The starting design was a 120-residue nanobody (VHH) directed at a DGC domain protein from Methanotrichaceae, of which the sequence below may be a single domain.

Target sequence: MLEKEDERKEEGCLCATGDLLFLACAGGSNVGQISNQAAVELAKEGRGKFFCLAGIGAHIDAMILSAKERKLVAIDGCPVQCAKKILDHAGLPAALAVVVTDLGIEKSPRLEVEAADCERVAERIKEGLRG

Starting design: QLQLQESGPGLVKPSETLSLTCTVSGGSVLNVFYYWSWIRQPPGKGLEWIGHIDYQGNTKYNPSLKNRVTISVDTSKNQFSLKLSSVTAADTAVYYCAREDKDTGRIVSRGQGTLVTVSS

Every structure and outcome described here was computed, and nothing was measured. Residues are numbered sequentially along each chain, not by an antibody scheme.

The binder's CDR1 loop lay along a target helix bearing Ala62, Leu65, Ser66 and Glu69, and reached target Leu21, Lys49, Phe51 and Arg70 nearby. From CDR2, Tyr55 rested on target Ala62, while Asp103 of CDR3 formed a salt bridge with target Lys49. Framework Trp49 met target Leu2. This design served as the first lead.

## Step 1: Positions 32 and 107

The binder edits were valine 32 to serine and isoleucine 107 to tyrosine. Val32 in CDR1 had nestled against target Phe51, Ala62 and Ser66, with a backbone hydrogen bond to Ser66. Ile107 in CDR3 had grazed target Lys4. Predicted binding was far weaker, and both edits were dropped. No reliable pose emerged. Losing a nonpolar contact at position 32 is a plausible cause, but neither edit was tested alone.

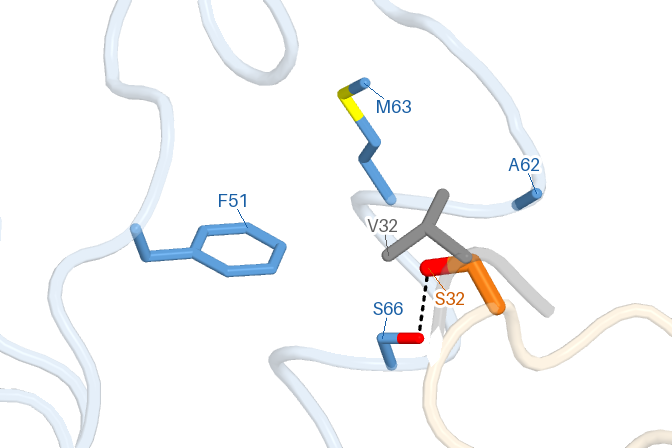
Valine 32 to serine, with the old side chain gray, the new one orange, and target Phe51, Ala62, Met63 and Ser66 blue. These views use one predicted model apiece and draw its polar contacts as dashes; the text counts only contacts that most of the models share.

## Step 2: Position 107

Isoleucine 107, in slight contact with target Lys4, was changed to asparagine. Predicted binding was essentially unchanged, so the current lead stood. Asn107 only brushed target Glu3, suggesting that this peripheral position contributed little.

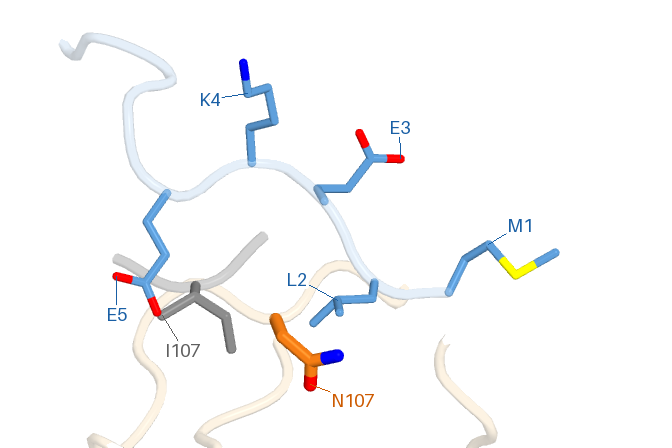
Isoleucine 107 to asparagine, with target Leu2, Glu3 and Lys4.

## Step 3: Position 106

Arginine 106 in CDR3, which had no lasting target contact, was changed to histidine. The variant performed about equally in silico and was not kept. His106 found no steady partner either, so probably little was gained or lost.

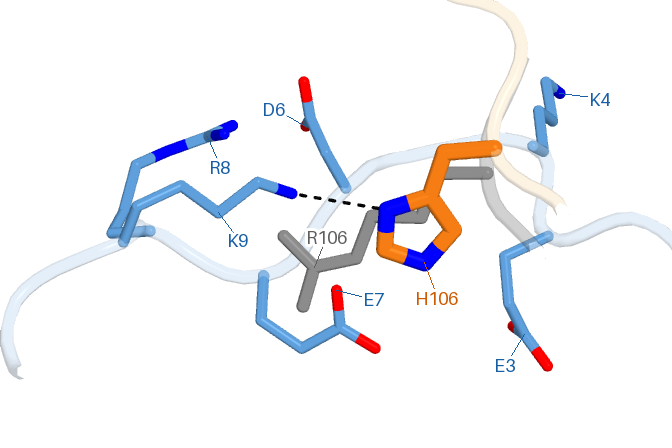
Arginine 106 to histidine, with target Glu3, Lys4, Asp6 and Glu7.

## Step 4: Positions 28 and 33

Serine 28 to phenylalanine came with phenylalanine 33 to aspartate, both in CDR1. Ser28 had skimmed target Leu65, whereas Phe33 had sat among target Leu21, Lys49, Phe51, Ser66 and Arg70. By the model, the variant was much less likely to bind, and it was discarded. It could not be placed with confidence. A short, charged aspartate probably suited that site's hydrocarbon surfaces poorly, although Phe28 may have contributed.

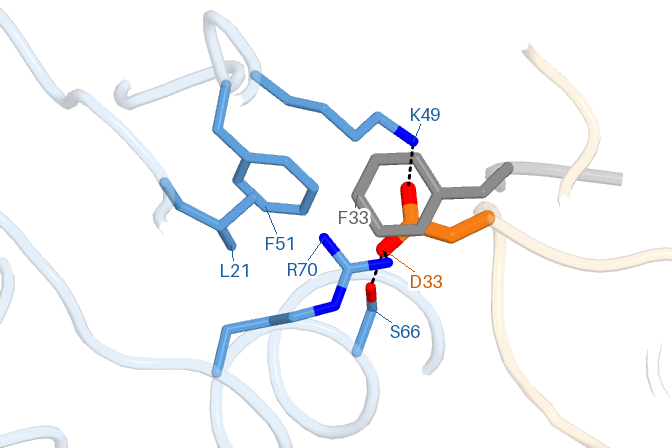
Phenylalanine 33 to aspartate, with target Leu21, Lys49, Phe51, Ser66 and Arg70.

## Step 5: Position 108

Valine 108 in CDR3, lacking any stable target contact, was changed to glutamate. Predicted binding stayed about level, and the current lead remained. Glu108 also made no persistent contact, which may explain why the added charge was tolerated.

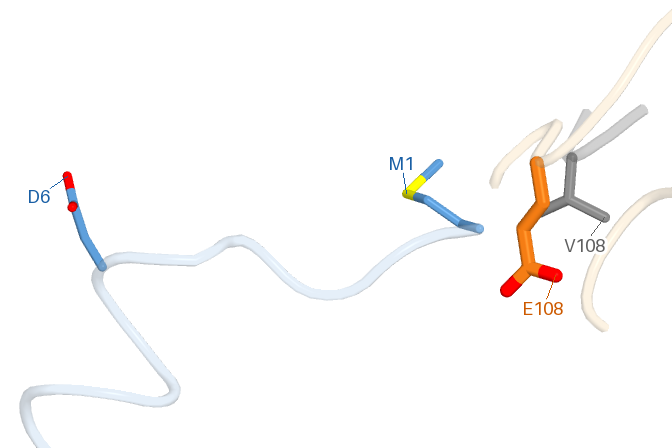
Valine 108 to glutamate, with target Met1 and Asp6.

## Step 6: Position 55

Tyrosine 55, resting on target Ala62, was changed to leucine. This design was predicted to bind better and became the current lead. Leu55 scarcely reached Ala62, but binder Arg99 gained a salt bridge to target Glu69, and binder Ile107 settled against target Leu2. The benefit may therefore have been indirect, with the smaller side chain letting CDR3 engage.

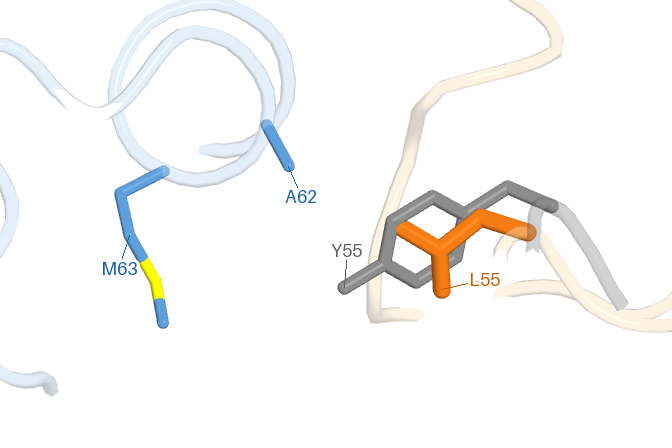
Tyrosine 55 to leucine, with target Ala62 and Met63.

## Step 7: Positions 27 and 28

The edits were glycine 27 to leucine and serine 28 to threonine, in CDR1. In the current lead, Gly27 grazed target Glu69 and Ser28 lay against target Leu65. The pair underperformed in silico and was set aside. Leu27 pressed on Glu69 and Thr28 on Leu65, but the binder shifted. Its Leu30 left target Leu65, and its Arg99 and Arg106 lost salt bridges to target Glu69 and Glu5. Extra bulk or reduced loop flexibility may have displaced it.

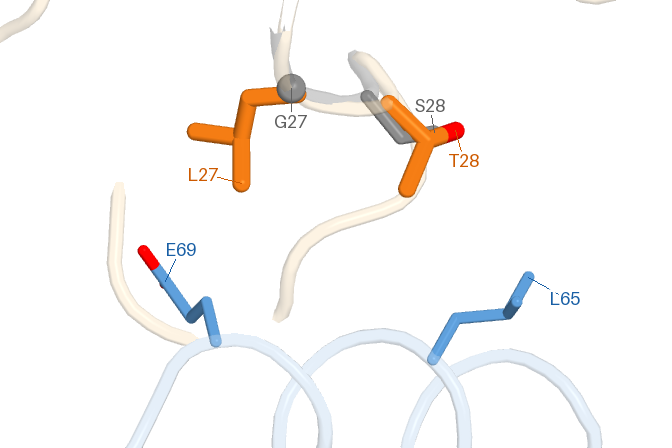
Glycine 27 to leucine and serine 28 to threonine, with target Leu65 and Glu69 and the old binder laid onto the new pose.

## Step 8: Positions 55 and 56

In CDR2, leucine 55 to tyrosine was paired with glutamine 56 to glutamate. Leu55 had lightly touched target Ala62, and Gln56 had no regular partner. The result was expected to be a weaker binder, so the current lead stayed. Tyr55 lay on Ala62 again and Glu56 remained unengaged, while the salt bridges from binder Arg99 and Arg106 disappeared. This resembled step 6 in reverse, though the new charge may also have mattered.

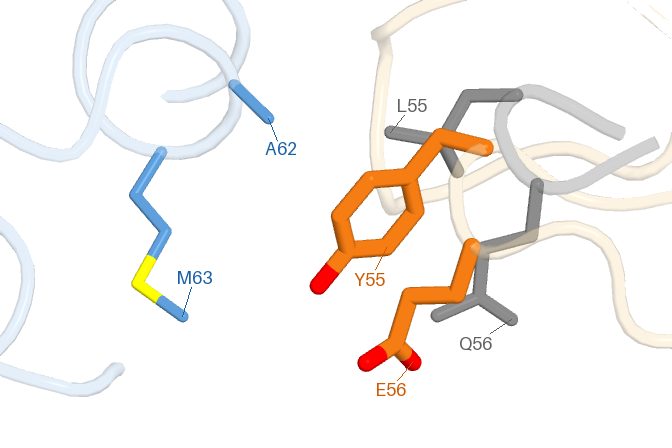
Leucine 55 to tyrosine and glutamine 56 to glutamate, with target Ala62 and Met63.

## Step 9: Positions 33 and 34

Phenylalanine 33 to tyrosine accompanied tyrosine 34 to tryptophan. Phe33 had occupied its site by target Leu21 and Phe51, and its CDR1 neighbour Tyr34 had hydrogen-bonded to target Arg70. Predicted binding fell steeply, and neither edit was retained. The model gave no trustworthy placement. Either the added hydroxyl or the larger ring could have crowded a close fit.

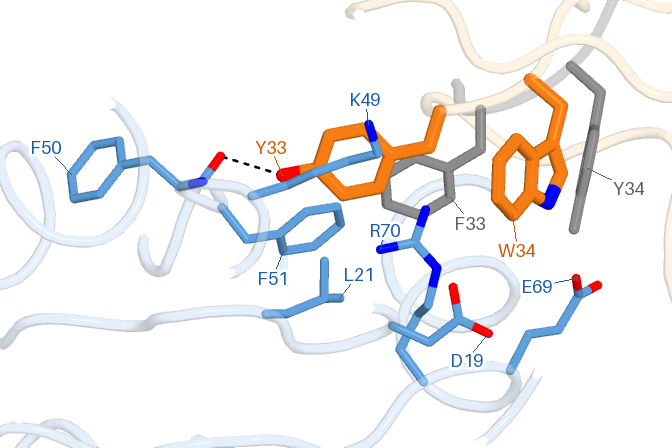
Phenylalanine 33 to tyrosine and tyrosine 34 to tryptophan, with target Leu21, Lys49, Phe51 and Arg70.

## Step 10: Position 34

Tyrosine 34, the hydrogen-bond partner of target Arg70, was changed to lysine. The variant was predicted to bind far worse and was rejected. Its pose was uncertain, but replacing that bond with a positive charge near an arginine would probably be unfavorable.

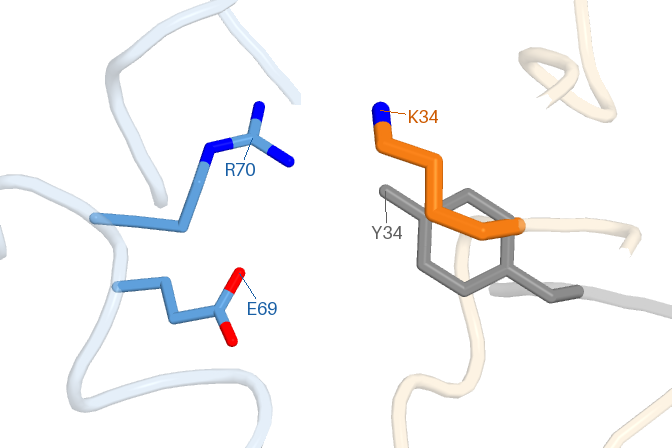
Tyrosine 34 to lysine, with target Glu69 and Arg70.

## Step 11: Position 32

Valine 32 was changed to leucine. In the current lead it touched target Phe51 and made a backbone hydrogen bond to target Ser66. Predicted binding was stronger, and Leu32 joined Leu55 in the lead. It kept both interactions and added packing against target Met63 and Ser66. The pose moved, separating binder Arg106 from target Glu5 and binder Ile107 from target Leu2. Fuller nonpolar packing apparently outweighed those losses.

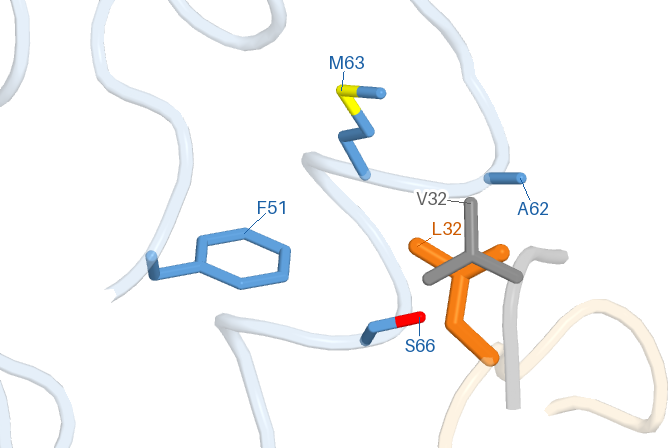
Valine 32 to leucine, with target Phe51, Ala62, Met63 and Ser66.

## Step 12: Position 33

Phenylalanine 33, still surrounded by target Leu21, Lys49, Phe51, Ser66 and Arg70, was changed to valine. The design underperformed badly in silico and was abandoned. No dependable pose was found. Valine is nonpolar, but was probably too short to replace the ring.

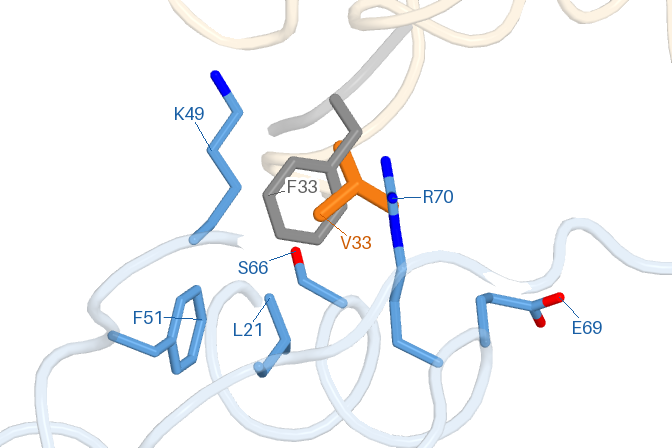
Phenylalanine 33 to valine, with target Leu21, Lys49, Phe51 and Arg70.

## Step 13: Position 31

Asparagine 31 in CDR1, which lay against target Ser66 and hydrogen-bonded to target Glu69, was changed to aspartate. The model rated binding far less likely, so Asn31 stayed. The variant had no convincing pose. Aspartate has a similar shape, but it lacks the amide's hydrogen-bond donor and would probably repel Glu69.

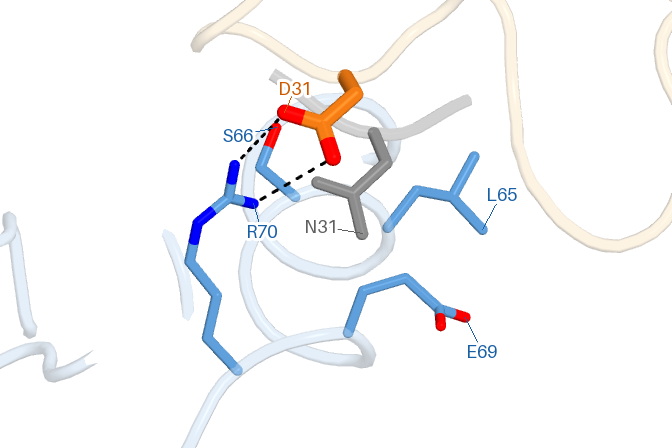
Asparagine 31 to aspartate, with target Leu65, Ser66, Glu69 and Arg70.

## Step 14: Position 33

Phenylalanine 33, in the same site beside target Leu21, was changed to leucine. A much weaker binder was expected, and the edit was not carried forward. Leu33 met target Lys49, Phe51, Ser66 and Arg70 but missed Leu21. As the pose shifted, binder Leu32 traded target Phe51 for Ala62, binder Asn31 gained a hydrogen bond to target Ser66, and framework Leu47 met target Leu2. These gains seemingly could not replace the ring's reach and flat surface.

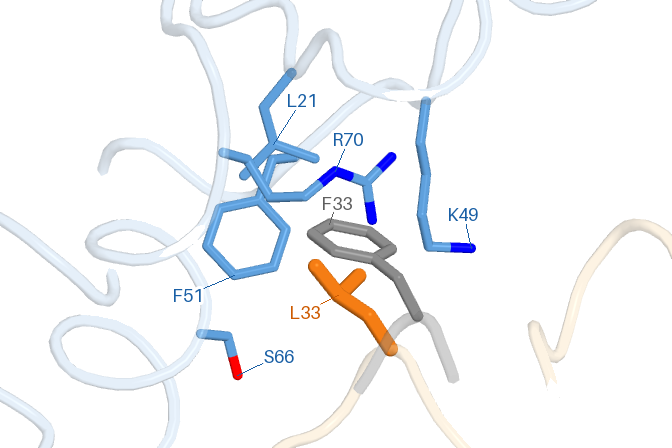
Phenylalanine 33 to leucine, with target Leu21, Lys49, Phe51, Ser66 and Arg70.

## Step 15: Positions 36 and 55

Tryptophan 36 to serine was combined with leucine 55 to tyrosine. Trp36 in CDR1 had made no sustained target contact, and Leu55 had just reached target Ala62. The variant outperformed the current lead in silico and replaced it. Ser36 likewise had no steady contact, Tyr55 rested on Ala62, and in a shifted pose binder Ser28 gained a backbone hydrogen bond to target Glu69. Removing the bulky tryptophan may have let CDR1 resettle, but neither edit can be credited alone.

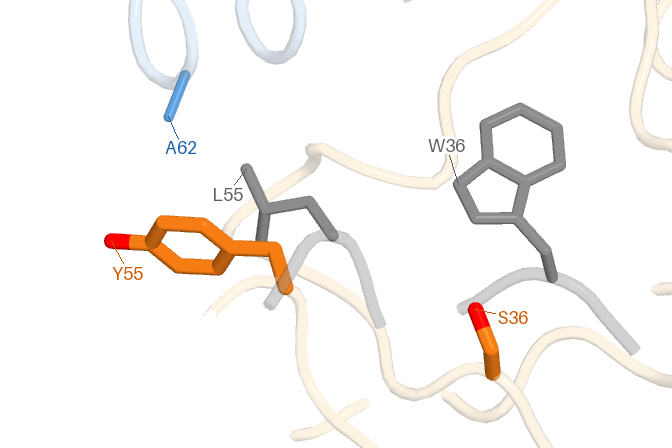
Tryptophan 36 to serine and leucine 55 to tyrosine, with target Ala62.

## The final design and what the target wants

The best design overall was the lead after step 15: QLQLQESGPGLVKPSETLSLTCTVSGGSVLNLFYYSSWIRQPPGKGLEWIGHIDYQGNTKYNPSLKNRVTISVDTSKNQFSLKLSSVTAADTAVYYCAREDKDTGRIVSRGQGTLVTVSS

It differed from the start only by Leu32 and Ser36, since position 55 had returned to tyrosine. It was predicted to bind far better than the start, with moderate confidence in the modelled interface.

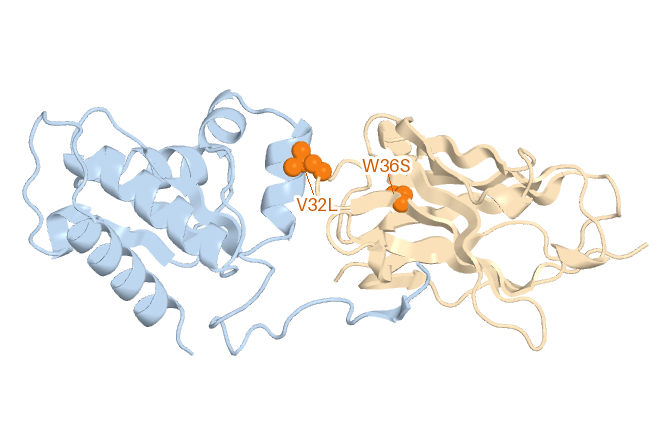
The final complex, with the target pale blue, the binder pale orange, and the side chains that differ from the start as orange spheres.

The predictions favored an interface carried by CDR1. At binder position 33 they preferred phenylalanine, reaching target Leu21 and Phe51. Valine and leucine fared far worse there, as did pairs of edits containing aspartate or tyrosine. At position 32 they favored nonpolar leucine against target Phe51 and Met63. Flanking these, they favored neutral hydrogen-bonding side chains, Asn31 for target Glu69 and Tyr34 for target Arg70, and penalized charges matching those partners. Enlarging positions 27 and 28 together was also disfavored.

Around this core, binder Arg99, Asp103 and Arg106 ended in salt bridges with target Glu69, Lys49 and Glu5, respectively, although the Glu5 bridge appeared dispensable. The preference at position 55 may have depended on the surrounding sequence, and single edits at positions 106 to 108 did little to the starting design's predicted binding.